User: The target is a CBS domain-containing protein from Actinomycetes.

Target sequence: MPLELHDDTATLVGVVTVDEVEQLVGWLRAARKPKVSLRRCNHLHTGALQALLLFKPKISAAPNNAFLAAQVLPLLDSSQRNRR

Starting minibinder: SEEERQKEALEVLKEELEKIEKDEGVSEIAKKVFKIFVIDFAQSHPDSIKDHIKGLKIIKKFVEKMELDDKEQVIKVIEILEKILEEFA

Computed backbone of the complex, before any changes:
């Protein structure tokens, strides 16, 4: 399952495609203090990336994937400072 | 081919990103929305240009419902991305 969703925690696993974007956004809107683990995520469709950027959930676990760690996570982390 | 269309689209996306980054009238969140798209588009991935367009339409629909200070600028940059990609789909 590319999205493992619970009340306030989500784990993104493997390849998240355009097919998961609506479910991810719906979850982000409903969660009170959303936390997202990218540890096991290998690819995020840009819609999912945009959702993380705009909703600014806490990234509870950094990605092991090199591209996500080096290029994506820094952009998401700079957005999170405004969440407080 | 899809690969050739993606390479051509990327060059246009890079040119537009440079303009957006220098435009002090564009909000930081709108710049980031555009930038993260271009960075992701430049990497090798399974998503087609048509898949990217579908994702942009989904995100625009949700942004229209959000309470964002810079909502109109975010929607505007999403629409620029859509128009660029539609030329190559």
């Amino acid at each position: 399952m590319p999205l493992e969703l619970h009340d306030d925690t989500a784990t993104l696993v493997g390849v998240v495609t355009v097919d998961e974007v609506e479910q991810l956004v719906g979850w982000l809107r409903a969660a009170r203090k959303p936390k997202v683990s990218l540890r096991r995520c290998n690819h995020l469709h840009t819609g999912a990336l945009q959702a993380l950027l705009l909703f600014k959930p806490k990234i509870s676990a950094a990605p092991n994937n090199a591209f996500l760690a080096a290029q994506v996570l820094p952009l998401l982390d700079s957005s999170q400072r405004n969440r407080r | 081919s899809e690969e050739e269309r993606q390479k051509e689209a990327l060059e246009v996306l890079k040119e537009e990103l440079e303009k957006i980054e220098k435009d002090e009238g564009v909000s930081e969140i709108a710049k980031k929305v555009f930038k993260i798209f271009v960075i992701d588009f430049a990497q090798s991935h399974p998503d087609s240009i048509k898949d990217h367009i579908k994702g942009l339409k989904i995100i625009k629909k949700f942004v229209e419902k959000m309470e964002l200070d810079d909502k109109e600028q975010v929607i505007k940059v999403i629409e620029i991305l859509e128009k660029i990609l539609e030329e190559f789909a």

All structures here are modelled, and the binding effects estimated from them have not been tested experimentally.

Is a candidate with I36F, I58K and K65Y something I'd regret ordering?

Reply: Probably; predicted binding gets far worse. In the starting binder, Ile36 on helix 2 rests against target Leu75. On helix 3, Ile58 meets target Val21 and Glu22, while Lys65 grazes target Arg29. The candidate has no reliable pose, so its contacts are unknown and no single edit can be blamed. The start remains the working design.

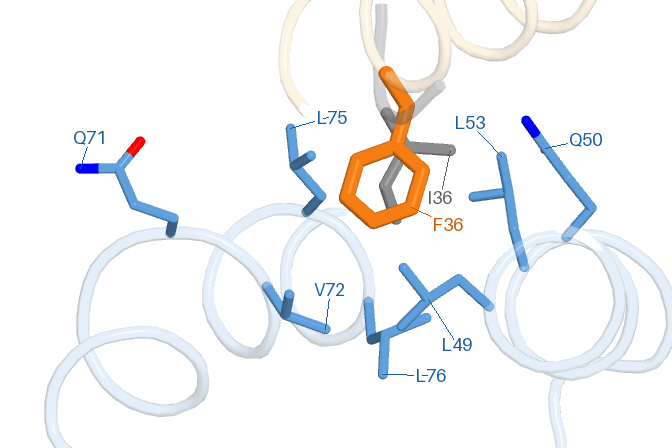
I36F near target Leu49, Leu53 and Leu75, with the old side chain gray, the new one orange and target residues blue. Only one of the repeated predictions is pictured each time, with dashes for its possible hydrogen bonds; the discussion ignores those that don't recur across predictions.

User: Claim: the candidate with K32R, F37Y and P46V binds better than the working design. Agree or disagree?

Reply: Disagree; it is predicted to bind far worse. Binder Arg32 still touches target Leu53 but lacks the lysine's hydrogen bonds to target Ser78 and Ser79. Binder Tyr37 and Val46 keep their respective target partners, Thr46 and His43, though binder His45 loses His43. These losses may contribute, but the edits' effects cannot be separated.

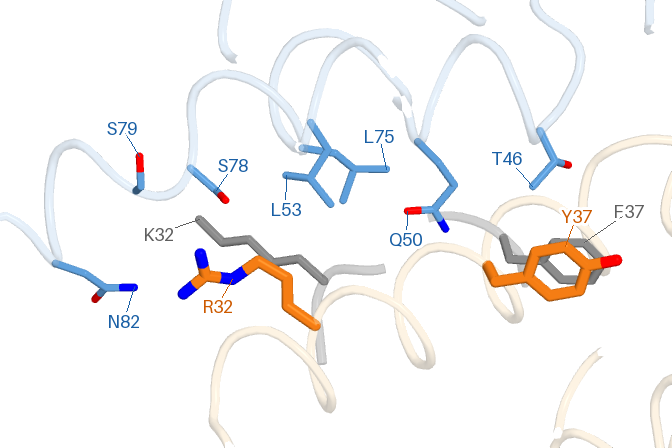
K32R and F37Y beside target Thr46, Leu53, Ser78 and Ser79.

User: Does F41Y gain or lose affinity compared with the working design?

Reply: It loses predicted affinity. Neither phenylalanine nor tyrosine at this helix 2 position touches the target steadily, so the contacts don't explain the cost of the added hydroxyl.

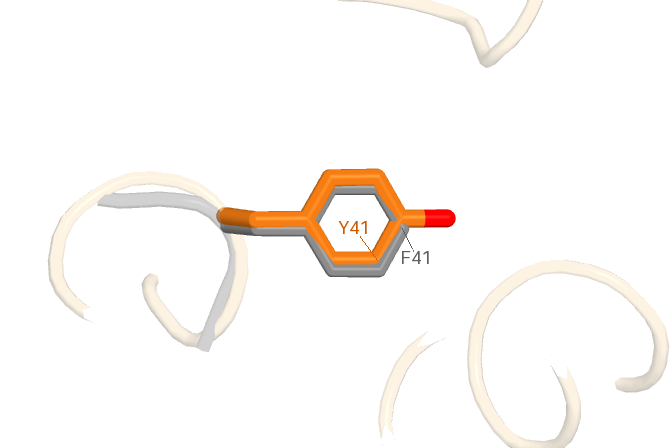
F41Y, with no target residue close enough to draw.

User: Rate F37T, K54F and I59H together: helps, hurts, or neutral?

Reply: Hurts badly, by prediction. Binder Phe37 originally lies against target Thr46, Lys54 against target Val18, and Ile59 against target Gly47, Gln50 and Ala51. Shrinking the first and putting a polar ring at the last could spoil the fit, but there is no dependable pose to check that against.

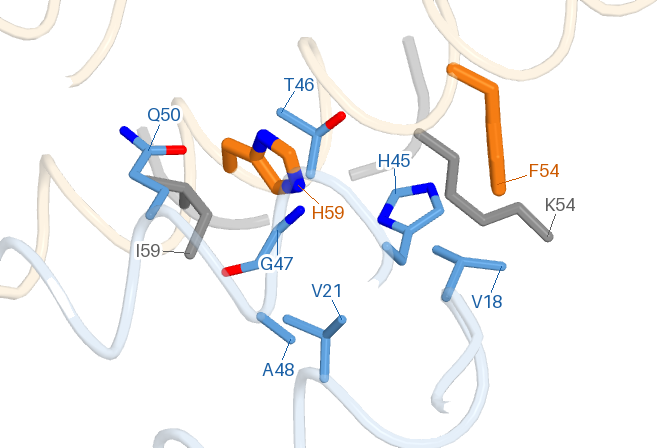
I59H and K54F near target Val18, Gly47 and Gln50.

User: How should a candidate with F37L, F62V and M66G rank against the working design?

Reply: Far below it in predicted binding. All three edits shrink binder side chains that reach the target: Phe37 at target Thr46, Phe62 at target Val25 and Arg29, and the loop's Met66 at target Phe55. Lost hydrophobic packing is a plausible cause, though the candidate cannot be placed with confidence.

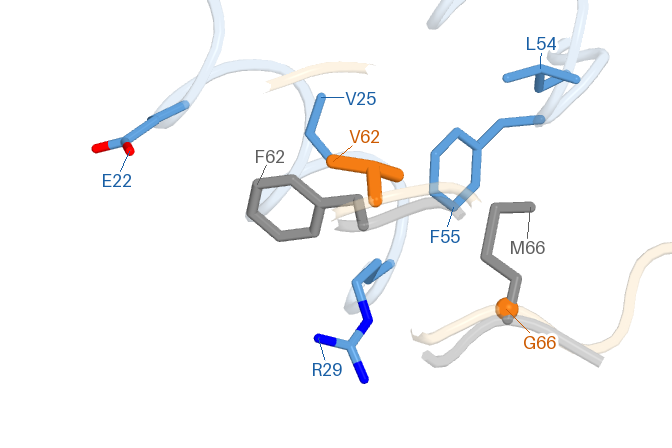
F62V and M66G laid onto the earlier design's pose, near target Val25, Arg29 and Phe55.

User: Would I regret ordering I39Q?

Reply: Probably; expected binding drops sharply. Binder Ile39, on helix 2, touches target Phe67 and Gln71, whereas glutamine keeps only Phe67. Target His43 also loses its contact with binder His45 and its hydrogen bond to binder Asp47, although binder Val33 gains packing against target Gln50. A polar amide likely suits the aromatic Phe67 less well than a branched hydrocarbon does.

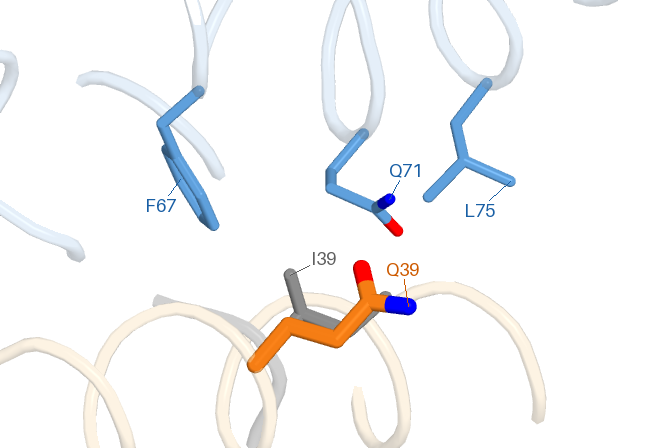
I39Q beside target Phe67, Gln71 and Leu75.

User: Claim: Q43N makes a better binder than the working design. Agree or disagree?

Reply: Disagree; modelled binding is worse. The edit keeps the amide on helix 2 but shortens its reach by one carbon. Both side chains touch target Phe67, so the contacts offer no clear reason.

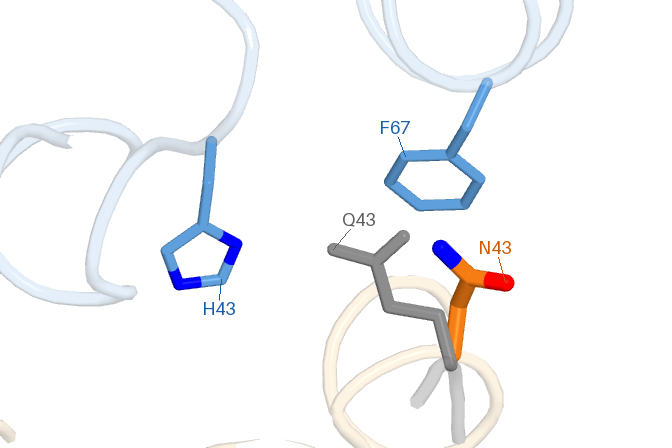
Q43N beside target His43 and Phe67.

User: Explain whether P46T gains or loses affinity.

Reply: It is predicted to lose affinity. Threonine, like proline, lies against target His43, but the neighboring binder His45 loses its contact with that residue. Proline restricts the backbone, so replacing it may alter this binder loop, though that need not be what causes the drop.

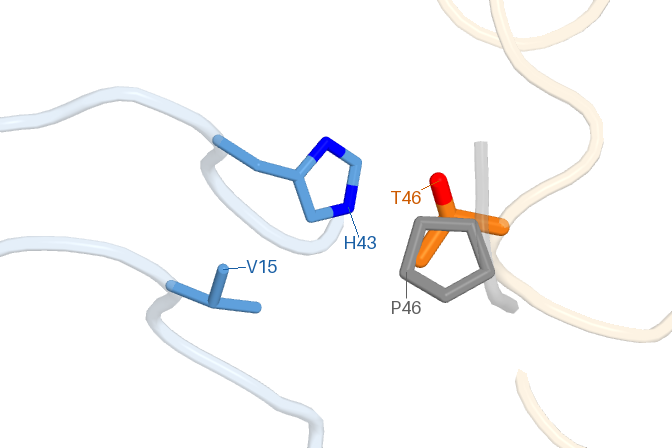
P46T near target Val15 and His43.

User: Rate Q43I: helps, hurts, or neutral?

Reply: Hurts, with a large predicted loss. Binder Gln43 leans on target Phe67, and the isoleucine candidate has no trustworthy pose. A hydrophobic residue might seem suited to an aromatic neighbor, but branching close to the backbone may fit poorly here.

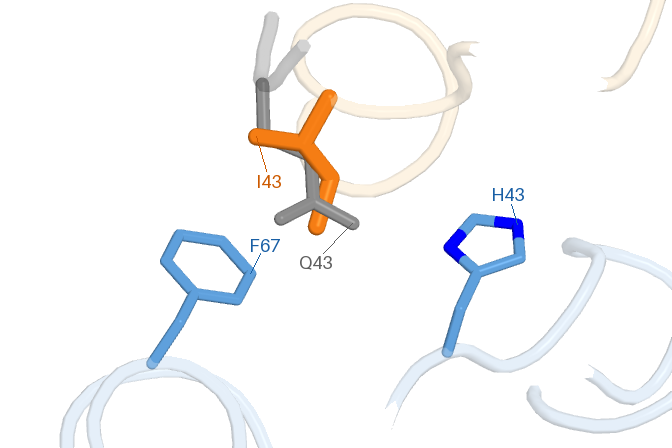
Q43I beside target His43 and Phe67.

User: Where should K65R rank against the working design?

Reply: About level in computed binding. Binder Lys65 only brushes target Arg29, and arginine puts a positive charge close to that same positive residue. Neither offers it a complementary partner, which may explain the tie. The working design is still the start.

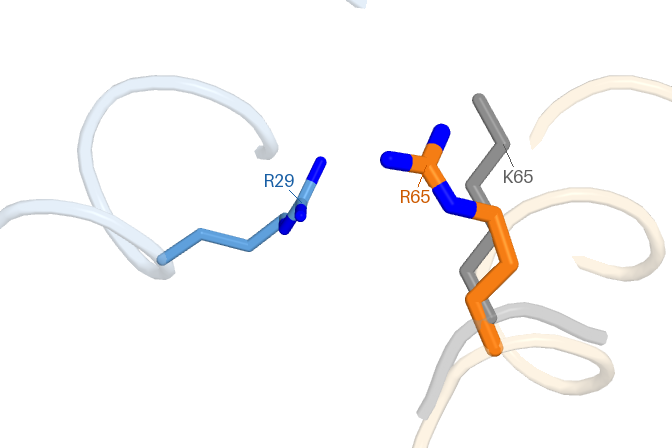
K65R beside target Arg29.

User: Is the combination of K32N, G55H and I59M an order I'd regret?

Reply: Probably; binding is expected to be much weaker. Binder Lys32 originally touches target Leu53 and hydrogen-bonds to Ser78 and Ser79, while binder Ile59 covers target Gly47, Gln50 and Ala51. Binder Gly55 just reaches target Val18 and His45, so a histidine there may lack room. With three edits and no reliable pose, that remains a guess.

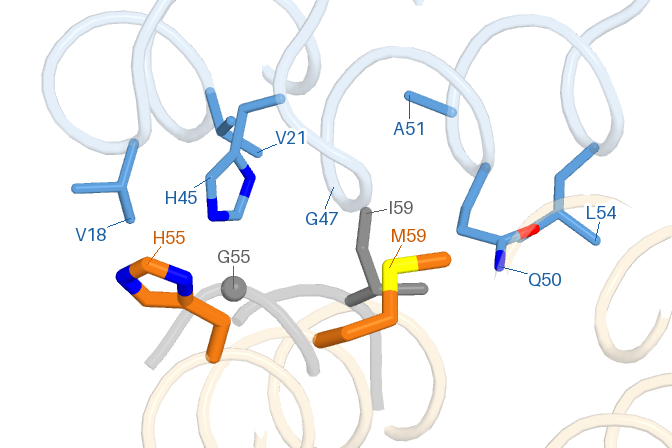
I59M and G55H near target Val18, His45, Gly47 and Gln50.

User: Claim: the candidate with I29R, F41Y and P46I beats the working design. Agree or disagree?

Reply: Agree, it is predicted to bind better, and all three edits enter the working design. On helix 2, binder Ile29 touches target Leu53 and Leu54; arginine keeps only Leu54 and sits near the like-charged target Lys56. Binder Tyr41 now grazes target Thr46, and Ile46 keeps the loop against target His43, though binder His45 again loses that contact.

Elsewhere, binder Val33 gains packing against target Gln50, and binder Asp40 gains a hydrogen bond to the backbone of target Thr46. Helix 2 may therefore sit better overall. No single edit earns the credit, and F41Y alone is unfavorable in the starting design.

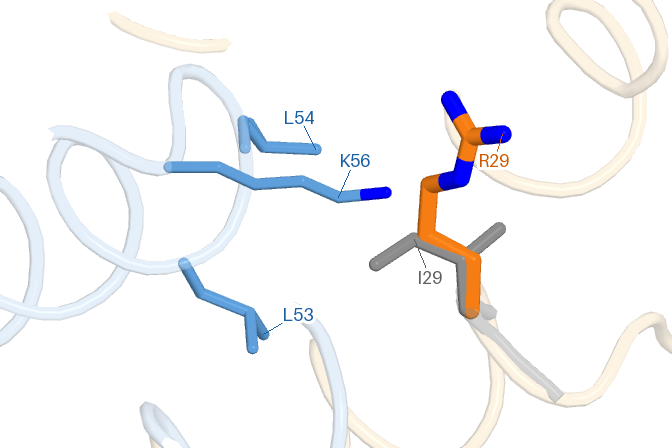
I29R beside target Leu53, Leu54 and Lys56.

User: Does adding Q43S, I58P and K61Q gain or lose affinity?

Reply: It loses a great deal of predicted affinity. Binder Ser43 still meets target Phe67, but Pro58 hardly reaches target Val21, where isoleucine covers both Val21 and Glu22. Binder Gln61 gives up the lysine's salt bridge to target Glu22. Binder Val33 and Met66 also lose packing, although Phe62 picks up target Phe55. Proline may distort helix 3, but its effect is not isolated.

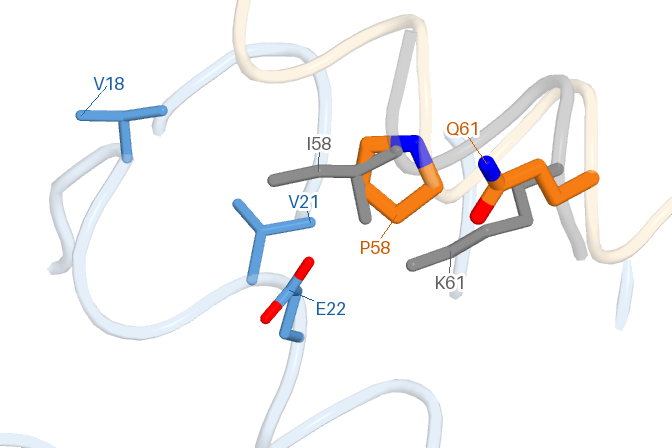
I58P and K61Q near target Val18, Val21 and Glu22.

User: Rate Q43N on the current working design: helps, hurts, or neutral?

Reply: Helps, according to the prediction, and it is carried forward. Binder Asn43 touches target Phe67 just as glutamine does, so the contacts don't account for the gain. The same edit hurts in the starting design, which suggests that its value depends on the changes at binder positions 29, 41 and 46.

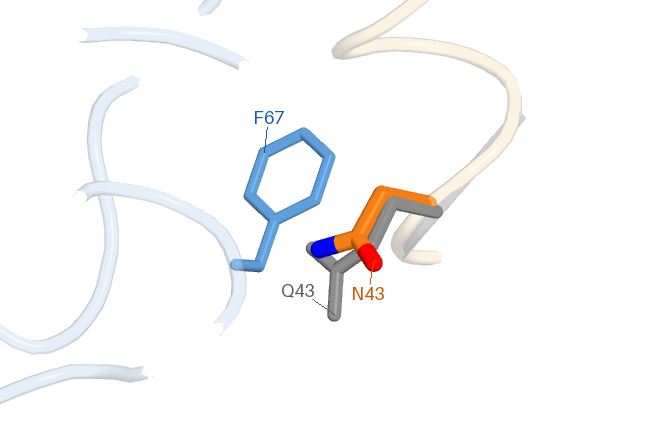
Q43N beside target Phe67.

User: How should F62E rank against the working design?

Reply: Above it in predicted binding, so this edit is kept too. Binder Phe62, on helix 3, lies against target Glu22, Val25 and Arg29. Glutamate keeps the last two, reaches target Phe55 and forms a salt bridge with target Arg29. This partly charged patch seems to suit a side chain that combines packing with a polar interaction.

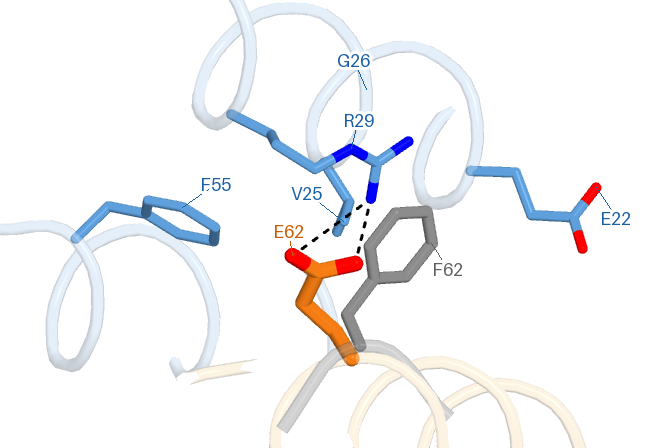
F62E among target Glu22, Val25, Arg29 and Phe55.

User: Would I regret ordering F37W, binding-wise?

Reply: Probably; modelled binding gets worse. Tryptophan keeps the phenylalanine's contacts with target Thr46 and Gln50 and adds a hydrogen bond to Thr46. However, binder Arg29 and Val33 both lose target Leu54, and Val33 also loses its packing against target Gln50. The larger ring may nudge helix 2 away, costing more than the new bond returns.

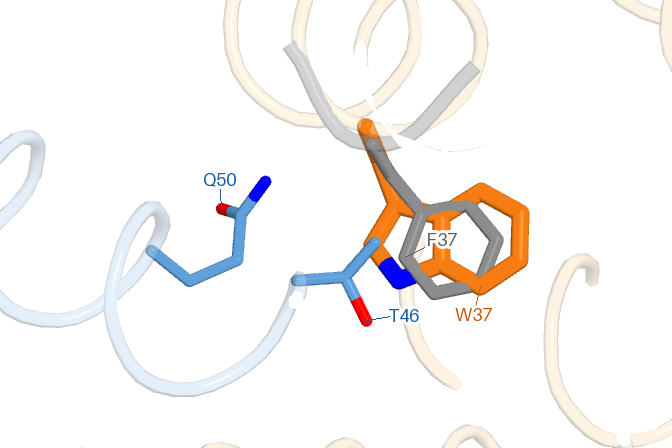
F37W beside target Thr46 and Gln50.

User: Claim: I58K improves on the working design. Agree or disagree?

Reply: Disagree; it is expected to bind far worse. Binder Ile58 covers target Val21 and Glu22, whereas lysine lies along target Val18 and Val21 without forming a salt bridge to Glu22. Binder Asp47 gains a hydrogen bond to target His45, but binder Val33, Lys35 and Phe37 lose their respective contacts with target Leu54, Leu75 and Gln50. A charge beside the valines may unsettle the wider interface.

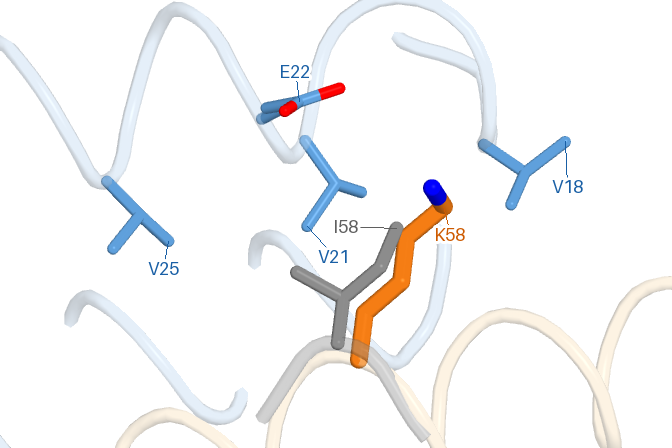
I58K near target Val18, Val21, Glu22 and Val25.

User: Explain whether E62H gains or loses affinity.

Reply: Neither; predicted affinity is about the same, and the working design keeps Glu62. Histidine gives up target Phe55 and the salt bridge to target Arg29, but stays against target Val25 and hydrogen-bonds to target Glu22. Binder Lys61 also gains a salt bridge to Glu22, so one set of polar interactions appears to replace another.

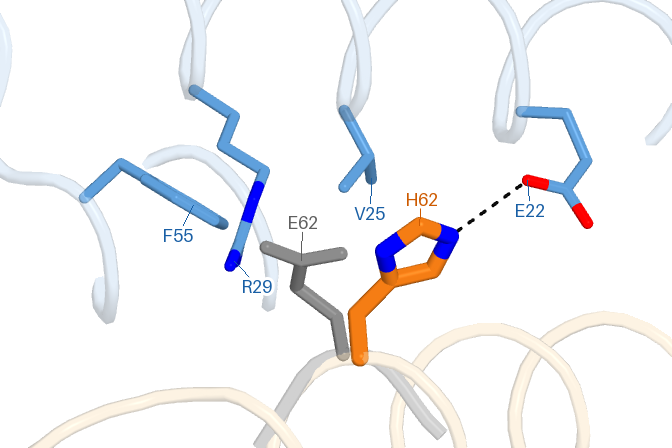
E62H among target Glu22, Val25, Arg29 and Phe55.

User: Which design is best overall?

Reply: The one carrying I29R, F41Y, Q43N, P46I and F62E. It is predicted to bind far better than the start, with a confidently modelled interface.

Final sequence: SEEERQKEALEVLKEELEKIEKDEGVSERAKKVFKIFVIDYANSHIDSIKDHIKGLKIIKKEVEKMELDDKEQVIKVIEILEKILEEFA

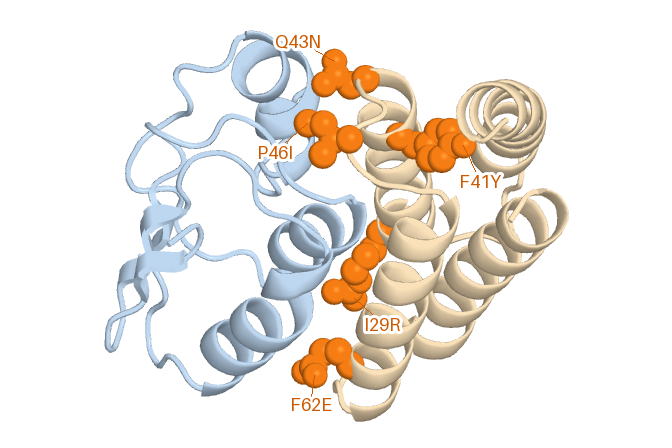
The whole final complex, with the target pale blue, the binder pale orange and side chains that differ from the start as orange spheres.

User: What does this target want from a binder?

Reply: The predictions favor two helices with closely fitted hydrophobic side chains. On binder helix 2, Val33, Ile36 and Phe37 cover target Thr46, Leu49, Gln50, Leu53, Leu54 and Leu75, while Ile39 meets target Phe67. On helix 3, Ile58 rests on target Val21 and Ile59 on target Gly47, Gln50 and Ala51. Just beyond, binder Met66 reaches target Leu54 and Phe55.

Polar contacts complete the modelled interface: binder Asp40, Asp47, Asp51 and His52 hydrogen-bond to the target stretch from His43 to Thr46. Binder position 62 favors a polar residue that can also pack, with glutamate and histidine about equal. Asparagine is preferred at 43 only once the edits at 29, 41 and 46 are present.

The predictions argue against glutamine at binder position 39, lysine at 58, isoleucine at 43 and the bulk of tryptophan at 37. Proline within helix 3 and shrinking several packing residues at once also look unfavorable, though that evidence comes only from combined edits.